Antibody variants against a YlxR family protein

The target is a YlxR family protein from Micrococcales.

Target sequence: MRPASIRARMDGTGHLRTDRQPPSHAGRRTCVGCRRRDDRSALLRVVALADAGPAADLISVVPDPQERRPGRGAWLHPRADCFEQAVRRRALGRALRLRAALDLSAVQEHLAAQ

Starting antibody Fv, numbered sequentially along each chain: VH: QVQLQESGPGLVKPSETLSLTCTVSGFSALFGPIHWVRQAPGKGLEWLGVIGDYGETYYNTPFTSRLTISVDTSKNQFSLKLSSVTAADTAVYYCARLFNAAFLHWGQGTLVTVSS VL: EIVLTQSPDFQSVTPKEKVTITCRASQSVGSRLHWYQQKPDQSPKLLIKHASTLESGIPSRFSGSGSGTDFTLTINSLEAEDAATYYCQQSYTLPWTFGQGTKLEIK

Modelled complex:
């Protein structure tokens, strides 16, 4: 796949010129529940909790709405139906590259609070 | 509201099987497992085990041969069976649910006494 | 198995005083250490998660600190209602374990 590139000009100080930035669509992701692409702003990032032990057999998956948590993320519409589909299809383990059992309670509670 | 409630016989005879149910509401069993924890009278808390999303069980080492944890997702019920019980198994039994890897929600506990 | 050792086992304390309870893990648990309060005939109640994060609804006089193997629960200005048994618990690796408990009584 060829990377998309935006032509940019450097000013005389070496700074990238961005006088007017077009709306960004670079942040599209696929919801692991419904399998549809959407803007990152419409999706919730979820990640495995980072400090799990080296032989963890049960891993907590937590919401990362600020997108600051380290590690591999999966993306999900913040709706119960997409979450249920992701669980039924076992898509969260696959997307996060985890073979451990998952504790999804934090994600469930995040969705219930909206 | 998330709620958990343990139920089962309060008295079990030695050598028999202790059998408990944890009925959950306010969340679906599909979205995270319930852990079992017990506390002998006057003693500390002891983690017993959990059943994972795909039916894999993880039991604390002393219980691997006697403990069975299961789930019925259609009933939002978790079950615990502990075989060949002795007086040392007398305890309050709790089911507990995680939030962010800590036990935020607990049932009220049910006392099981092992006695002739 | 990770053993959690609390200190002290028991402490009788005066209201308004600062109380410190320690929990030492036999090997690193990162920040996956949590604190619970348990009053007689009640279920445990989560106070502090992930070493230092106060659970919603818990009074701000409770705080936690530490990482790795050494952790501390602090009660700044003890209230009479804080008489209880306190447990640390690790969720770093299975089997999950609790400390033996620290009982606080009011003088």
């Amino acid at each position: 796949m060829r990377p998309a590139s935006i032509r940019a000009r450097m000013d005389g100080t070496g700074h990238l010129r961005t006088d007017r930035q077009p709306p960004s669509h670079a942040g599209r992701r696929t919801c692991v529940g419904c399998r549809r692409r959407d803007d990152r702003s419409a999706l919730l990032r979820v990640v495995a909790l980072a400090d799990a032990g080296p032989a963890a057999d049960l891993i907590s998956v937590v919401p990362d709405p600020q997108e600051r948590r380290p590690g591999r993320g999966a993306w999900l519409h913040p709706r119960a139906d997409c979450f249920e589909q992701a669980v039924r299809r076992r898509a969260l383990g696959r997307a996060l590259r985890l073979r451990a059992a998952l504790d999804l309670s934090a994600v469930q509670e995040h969705l219930a609070a909206q | 509201q998330v709620q958990l409630q343990e139920s089962g016989p309060g008295l079990v005879k030695p050598s028999e099987t202790l059998s408990l149910t944890c009925t959950v509401s306010g969340f679906s069993a599909l979205f995270g497992p319930i852990h079992w924890v017990r506390q002998a009278p006057g003693k500390g808390l002891e983690w017993l085990g959990v059943i994972g999303d795909y039916g894999e069980t993880y039991y604390n080492t002393p219980f691997t041969s006697r403990l069975t944890i299961s789930v019925d997702t259609s009933k939002n019920q978790f079950s615990l069976k502990l075989s060949s019980v002795t007086a040392a198994d007398t305890a309050v039994y709790y089911c507990a649910r995680l939030f962010n890897a800590a036990f935020l929600h607990w049932g009220q506990g049910t006392l099981v006494t092992v006695s002739s | 198995e990770i053993v959690l050792t609390q200190s002290p086992d028991f402490q009788s304390v005066t209201p308004k005083e600062k109380v410190t309870i320690t929990c030492r893990a036999s090997q690193s648990v990162g920040s996956r250490l949590h604190w619970y309060q348990q009053k007689p005939d009640q279920s445990p109640k989560l106070l502090i998660k992930h070493a230092s994060t106060l659970e919603s609804g818990i009074p701000s006089r409770f705080s936690g600190s530490g990482s790795g193997t050494d952790f501390t629960l602090t009660i700044n200005s003890l209230e009479a209602e804080d008489a209880a048994t306190y447990y640390c618990q690790q969720s770093y690796t299975l089997p999950w374990t609790f400390g033996q408990g620290t009982k606080l009584e009011i003088k």

The structures and binding effects described here may be plausible, but all are computed and none is measured.

Q: Heavy-chain F99 rests against A106 and E109 on a target helix. What does F99Y do?

A: Predicted affinity is lower, so the starting design remains the parent. Tyrosine adds only a hydroxyl, but it cannot be placed reliably in the model, which leaves the cause unclear.

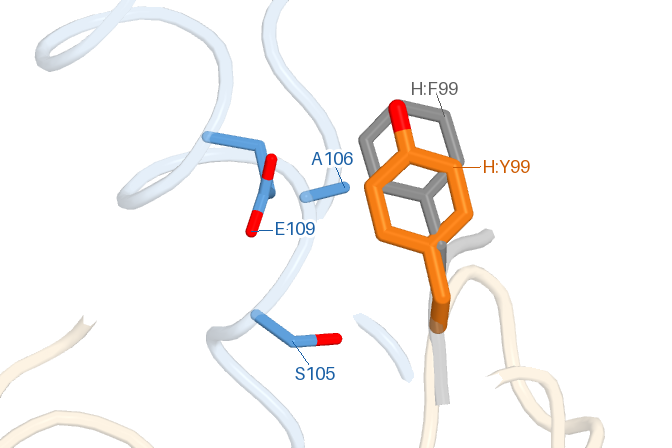
Heavy-chain F99Y, with the old side chain in gray, the new one in orange and target S105, A106 and E109 in blue. The close-ups each come from a single predicted structure, whose polar contacts are dashed; only those that persist from model to model count as bonds in the text.

Q: Heavy-chain D53 only grazes target L102 and L104. How does D53I fare?

A: It ranks far better and becomes the parent. Isoleucine packs against target L104, and neighboring heavy-chain Y54 gains a hydrogen bond to the backbone of target V87, although heavy-chain V50 slips off target L58. A hydrophobic side chain probably suits these leucines better than a carboxylate, which is costly to pull out of water.

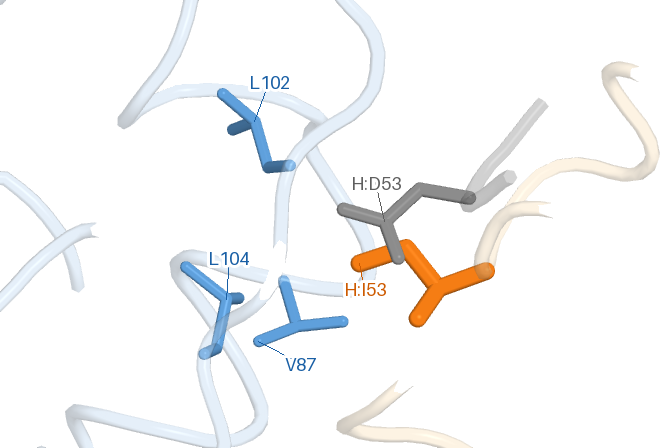
Heavy-chain D53I beside target V87, L102 and L104.

Q: Besides making that hydrogen bond, heavy-chain Y54 leans on target V87 and R90. What happens with Y54D?

A: Predicted affinity is much lower, and tyrosine stays. Aspartate gives up those contacts and touches target A101 instead, while heavy-chain E56 loses its own contact there. Heavy-chain I53 picks up target L102, but that apparently cannot replace the ring's packing and hydrogen bond.

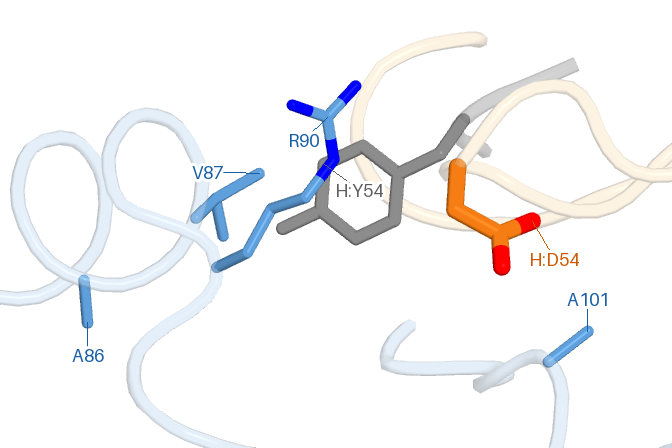
Heavy-chain Y54D with target A86, V87, R90 and A101.

Q: Light-chain H50 makes only glancing contact with target L49. How does H50K compare with the parent?

A: The mutant underperforms in silico. Both the lysine and light-chain R32 form salt bridges with target D51, but two hydrogen bonds disappear: heavy-chain A101 to target S60, and light-chain R32 to target A50. The new charge pairs may be worth less than the bonds they displace.

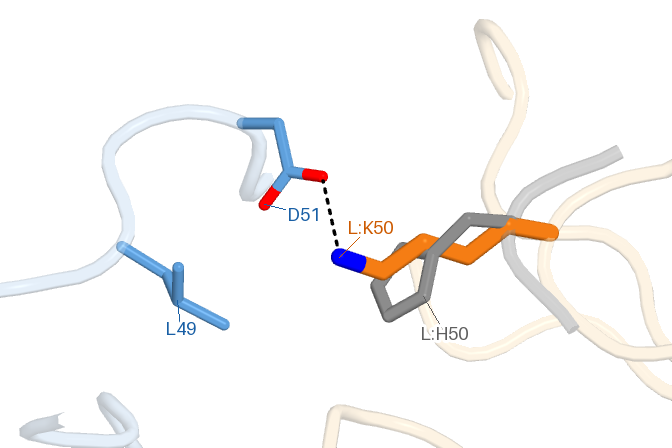
Light-chain H50K near target L49 and D51.

Q: Heavy-chain F31 nestles among target F83, E84, V87 and Q108, and its backbone hydrogen-bonds to that of target L104 and S105. What comes of F31W?

A: The ranking is about the same, and the parent keeps phenylalanine. Tryptophan holds the backbone bonds and the packing with target F83 and Q108 but leaves E84 and V87, while heavy-chain P33 gains target L58. The site seems to accept either aromatic side chain without rewarding extra size.

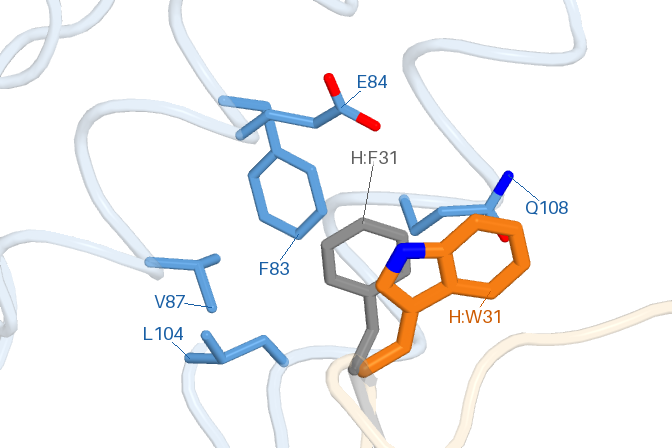
Heavy-chain F31W among target F83, E84, V87, L104 and Q108.

Q: Light-chain R32 hydrogen-bonds to the backbone of target L49 and A50 and lies against D51 and A52 in the same loop. What is the effect of R32A?

A: Predicted affinity is essentially unchanged, and the swap is not kept. Alanine touches only target D51, which gains a hydrogen bond from light-chain H50 and loses one from light-chain S31. Arginine's bonds may only just repay the cost of pinning down a long, flexible side chain.

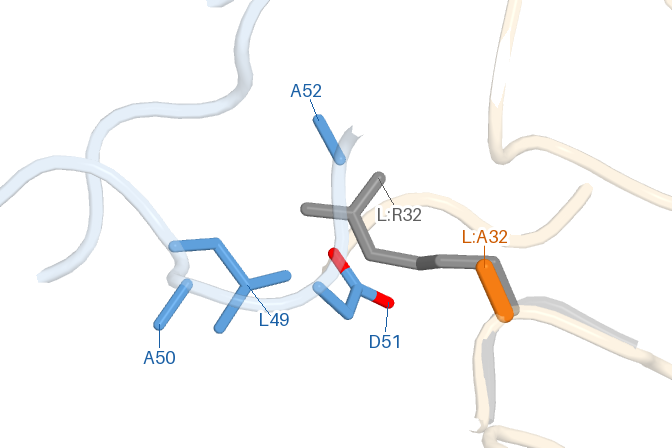
Light-chain R32A beside target L49, A50, D51 and A52.

Q: Heavy-chain P33 sits against D103 on a target strand. Where does P33K rank?

A: It ranks worse than the parent. Lysine reaches target L58, A101, L102 and D103, with hydrogen bonds to the last two. Elsewhere, though, light-chain R32 leaves target A52, and light-chain Y92 loses its backbone bond to target G53. Those losses, or the loss of proline's rigidity, may outweigh the local gains.

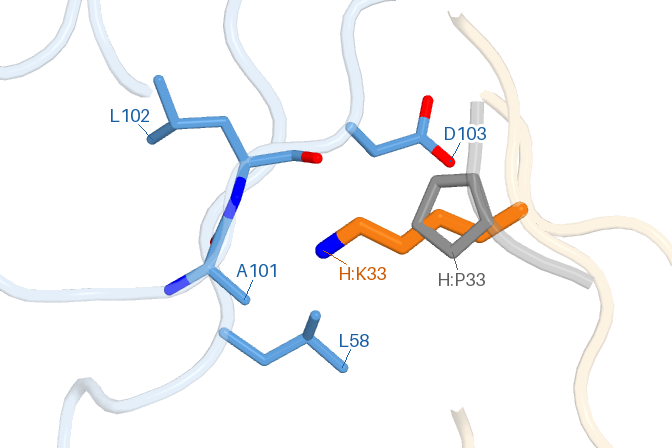
Heavy-chain P33K with target L58, A101, L102 and D103.

Q: Heavy-chain I53 packs against target L104. What does I53V change?

A: Predicted affinity is lower, so isoleucine stays. Valine, one carbon smaller, loses the packing with target L104 and merely brushes L102. This suggests that the position needs reach as well as hydrophobicity.

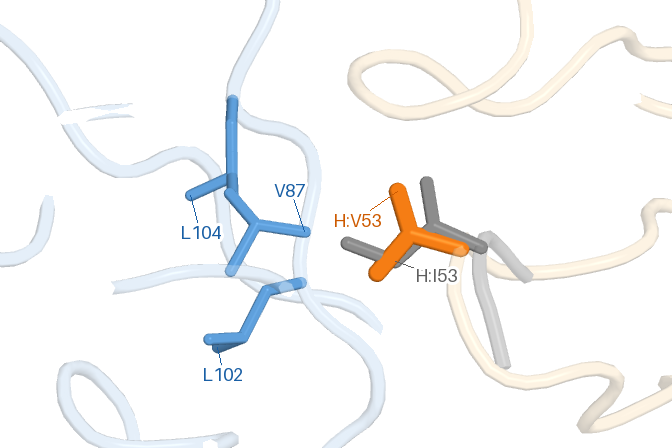
Heavy-chain I53V near target V87, L102 and L104.

Q: Heavy-chain I53 meets target L104, while heavy-chain Y58 touches target D57 and A101 and hydrogen-bonds to the D57 backbone. How does I53Q+Y58R do?

A: It underperforms in silico by a wide margin. Glutamine only skims target L102 and L104. Arginine forms a salt bridge with target D57 but lacks tyrosine's backbone bond and its contact with target A101. Lost packing at position 53 would fit the aspartate and valine results, but the two swaps cannot be judged separately here.

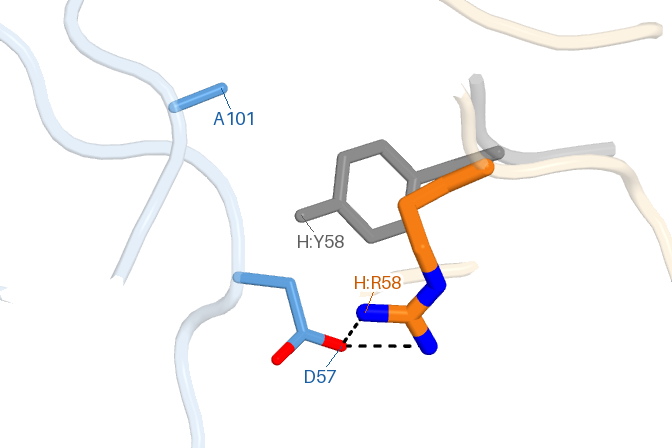
Heavy-chain Y58R beside target D57 and A101.

Q: Light-chain W96 lies against L58 on a target strand. What follows from W96Y?

A: Predicted affinity is higher, and this mutant becomes the parent. The smaller tyrosine hardly reaches target L58, so the contacts do not explain the gain.

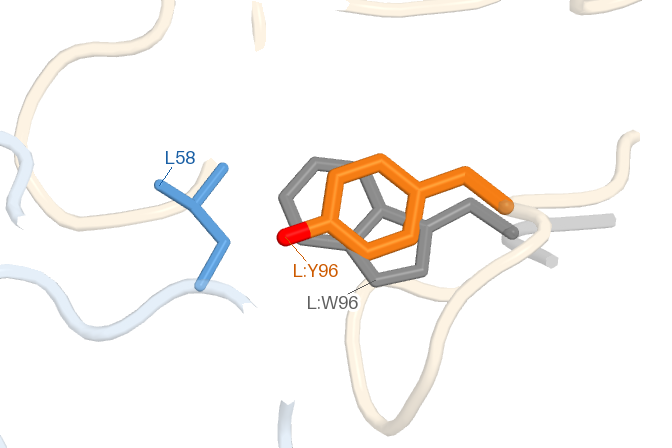
Light-chain W96Y next to target L58.

Q: Light-chain R32 still bonds to the backbone of target L49 and A50 and rests on D51 and A52. What about R32L?

A: This mutant ranks worse, and arginine stays. Like alanine, leucine keeps only the contact with target D51, but this time the backbone bond between light-chain Y92 and target G53 also goes. Since alanine was tolerated in the previous parent, leucine's branched bulk unsettling its neighbors is a likelier cause than the missing arginine.

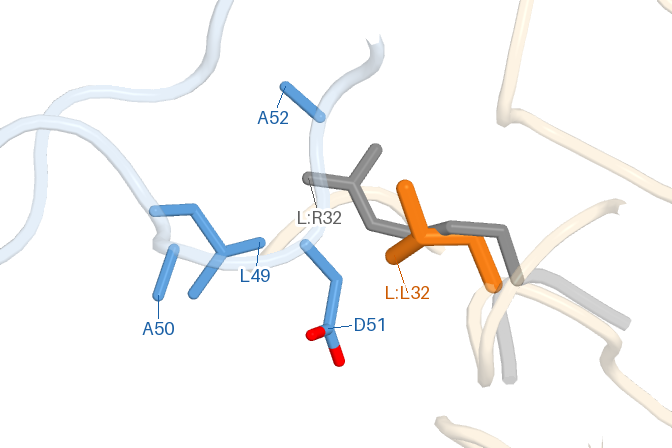
Light-chain R32L with target L49, A50, D51 and A52.

Q: Heavy-chain F27 is in faint contact with target Q108, as is heavy-chain A101 with target L49 and S60. How does F27T+A101K turn out?

A: Predicted affinity is far lower, and neither swap is kept. Threonine stays at the fringe, while lysine makes a salt bridge with target D51 and a hydrogen bond to the backbone of target L58. Meanwhile, heavy-chain Y58 loses its packing with target D57, and hydrogen bonds vanish from heavy-chain R97 to target S105 and from light-chain R32 to target L49. Lysine may crowd the interface, or phenylalanine may have been supporting its own loop.

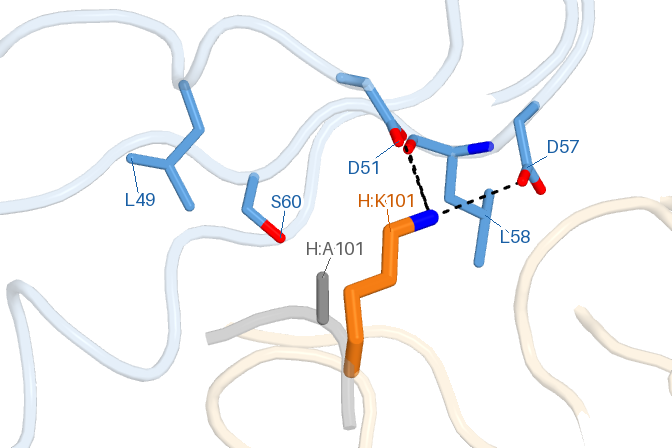
Heavy-chain A101K among target L49, D51, D57, L58 and S60.

Q: Heavy-chain N100 lightly touches target L49, S60, V62 and A106. What does N100E bring?

A: It ranks about level with the parent, which stays as it is. Glutamate packs against target V62 but finds no salt bridge, and the added contact seems to count for little.

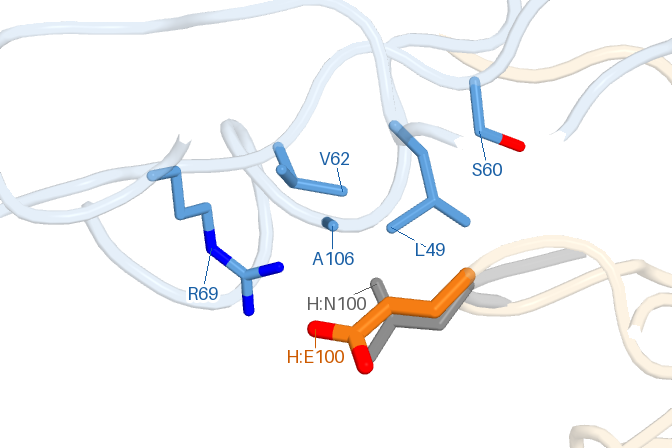
Heavy-chain N100E near target L49, S60, V62, R69 and A106.

Q: Heavy-chain G32 just brushes target D103 and S105, and heavy-chain N100 has the same loose contacts as before. What is the result of G32N+N100E?

A: The pair outperforms the parent in silico, and both swaps are carried forward. Asparagine packs against target S105 and hydrogen-bonds to target Q108, while glutamate makes only light contacts, including one with target R69. Target S105 also trades a hydrogen bond with heavy-chain R97 for one with the backbone of heavy-chain L98. Because N100E alone changed little, G32N probably drives the gain, though it may depend on its partner.

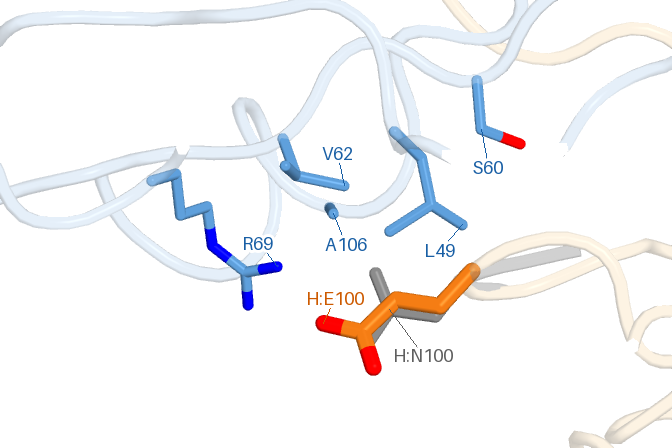
Heavy-chain N100E in the double mutant, with target L49, S60, V62, R69 and A106.

Q: Heavy-chain S28 scarcely reaches target Q108, and heavy-chain V50 only grazes target L58. Where does S28G+V50I land?

A: It ranks worse and is set aside. Glycine remains marginal, while isoleucine and light-chain Y96 both pack against target L58. However, heavy-chain F31 loses its backbone bond to target L104. Glycine may loosen the loop carrying F31, but either swap could be responsible.

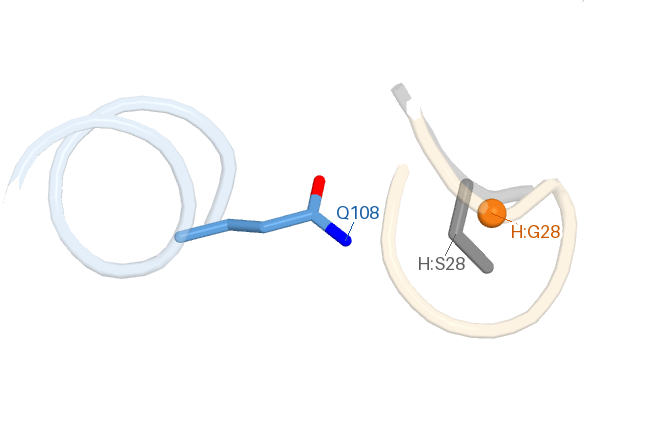
Heavy-chain S28G near target Q108.

The best design of the series carries heavy-chain G32N+D53I+N100E and light-chain W96Y. Its predicted affinity is far higher than that of the start, and its interface is modelled with confidence.

Final sequence: VH: QVQLQESGPGLVKPSETLSLTCTVSGFSALFNPIHWVRQAPGKGLEWLGVIGIYGETYYNTPFTSRLTISVDTSKNQFSLKLSSVTAADTAVYYCARLFEAAFLHWGQGTLVTVSS VL: EIVLTQSPDFQSVTPKEKVTITCRASQSVGSRLHWYQQKPDQSPKLLIKHASTLESGIPSRFSGSGSGTDFTLTINSLEAEDAATYYCQQSYTLPYTFGQGTKLEIK

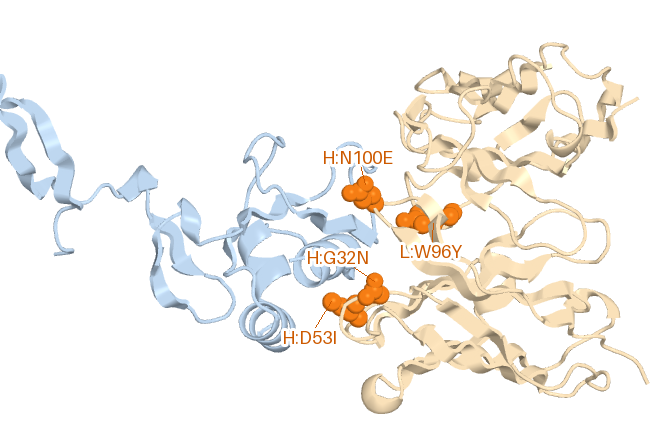
The final complex, with the target in pale blue, the binder in pale orange and the side chains that differ from the start as orange spheres.

Against this target, the predictions favor hydrophobic and aromatic heavy-chain side chains over the patch around target F83, V87 and L104. Position 53 does best with isoleucine, which is long enough to reach target L104. Position 54 favors tyrosine against target V87 and R90, and position 31 takes phenylalanine or tryptophan. Along the target helix from S105 to E109, the favored arrangement has a hydrogen-bonding asparagine at heavy-chain 32, tested only alongside heavy-chain E100, and phenylalanine at heavy-chain 99.

On the light chain, S31, R32 and Y92 hold the target loop from L49 to P54. Light-chain 32 tolerates alanine but does worse with leucine, and light-chain 96 favors tyrosine over tryptophan.

The predictions argue against short or polar side chains at heavy-chain 53, aspartate at heavy-chain 54, tyrosine at heavy-chain 99, and lysine at heavy-chain 33 or light-chain 50. They also discourage trading existing contacts for salt bridges to target D51 or D57: every mutant that added one lost a hydrogen bond to the target's backbone and ranked below its parent.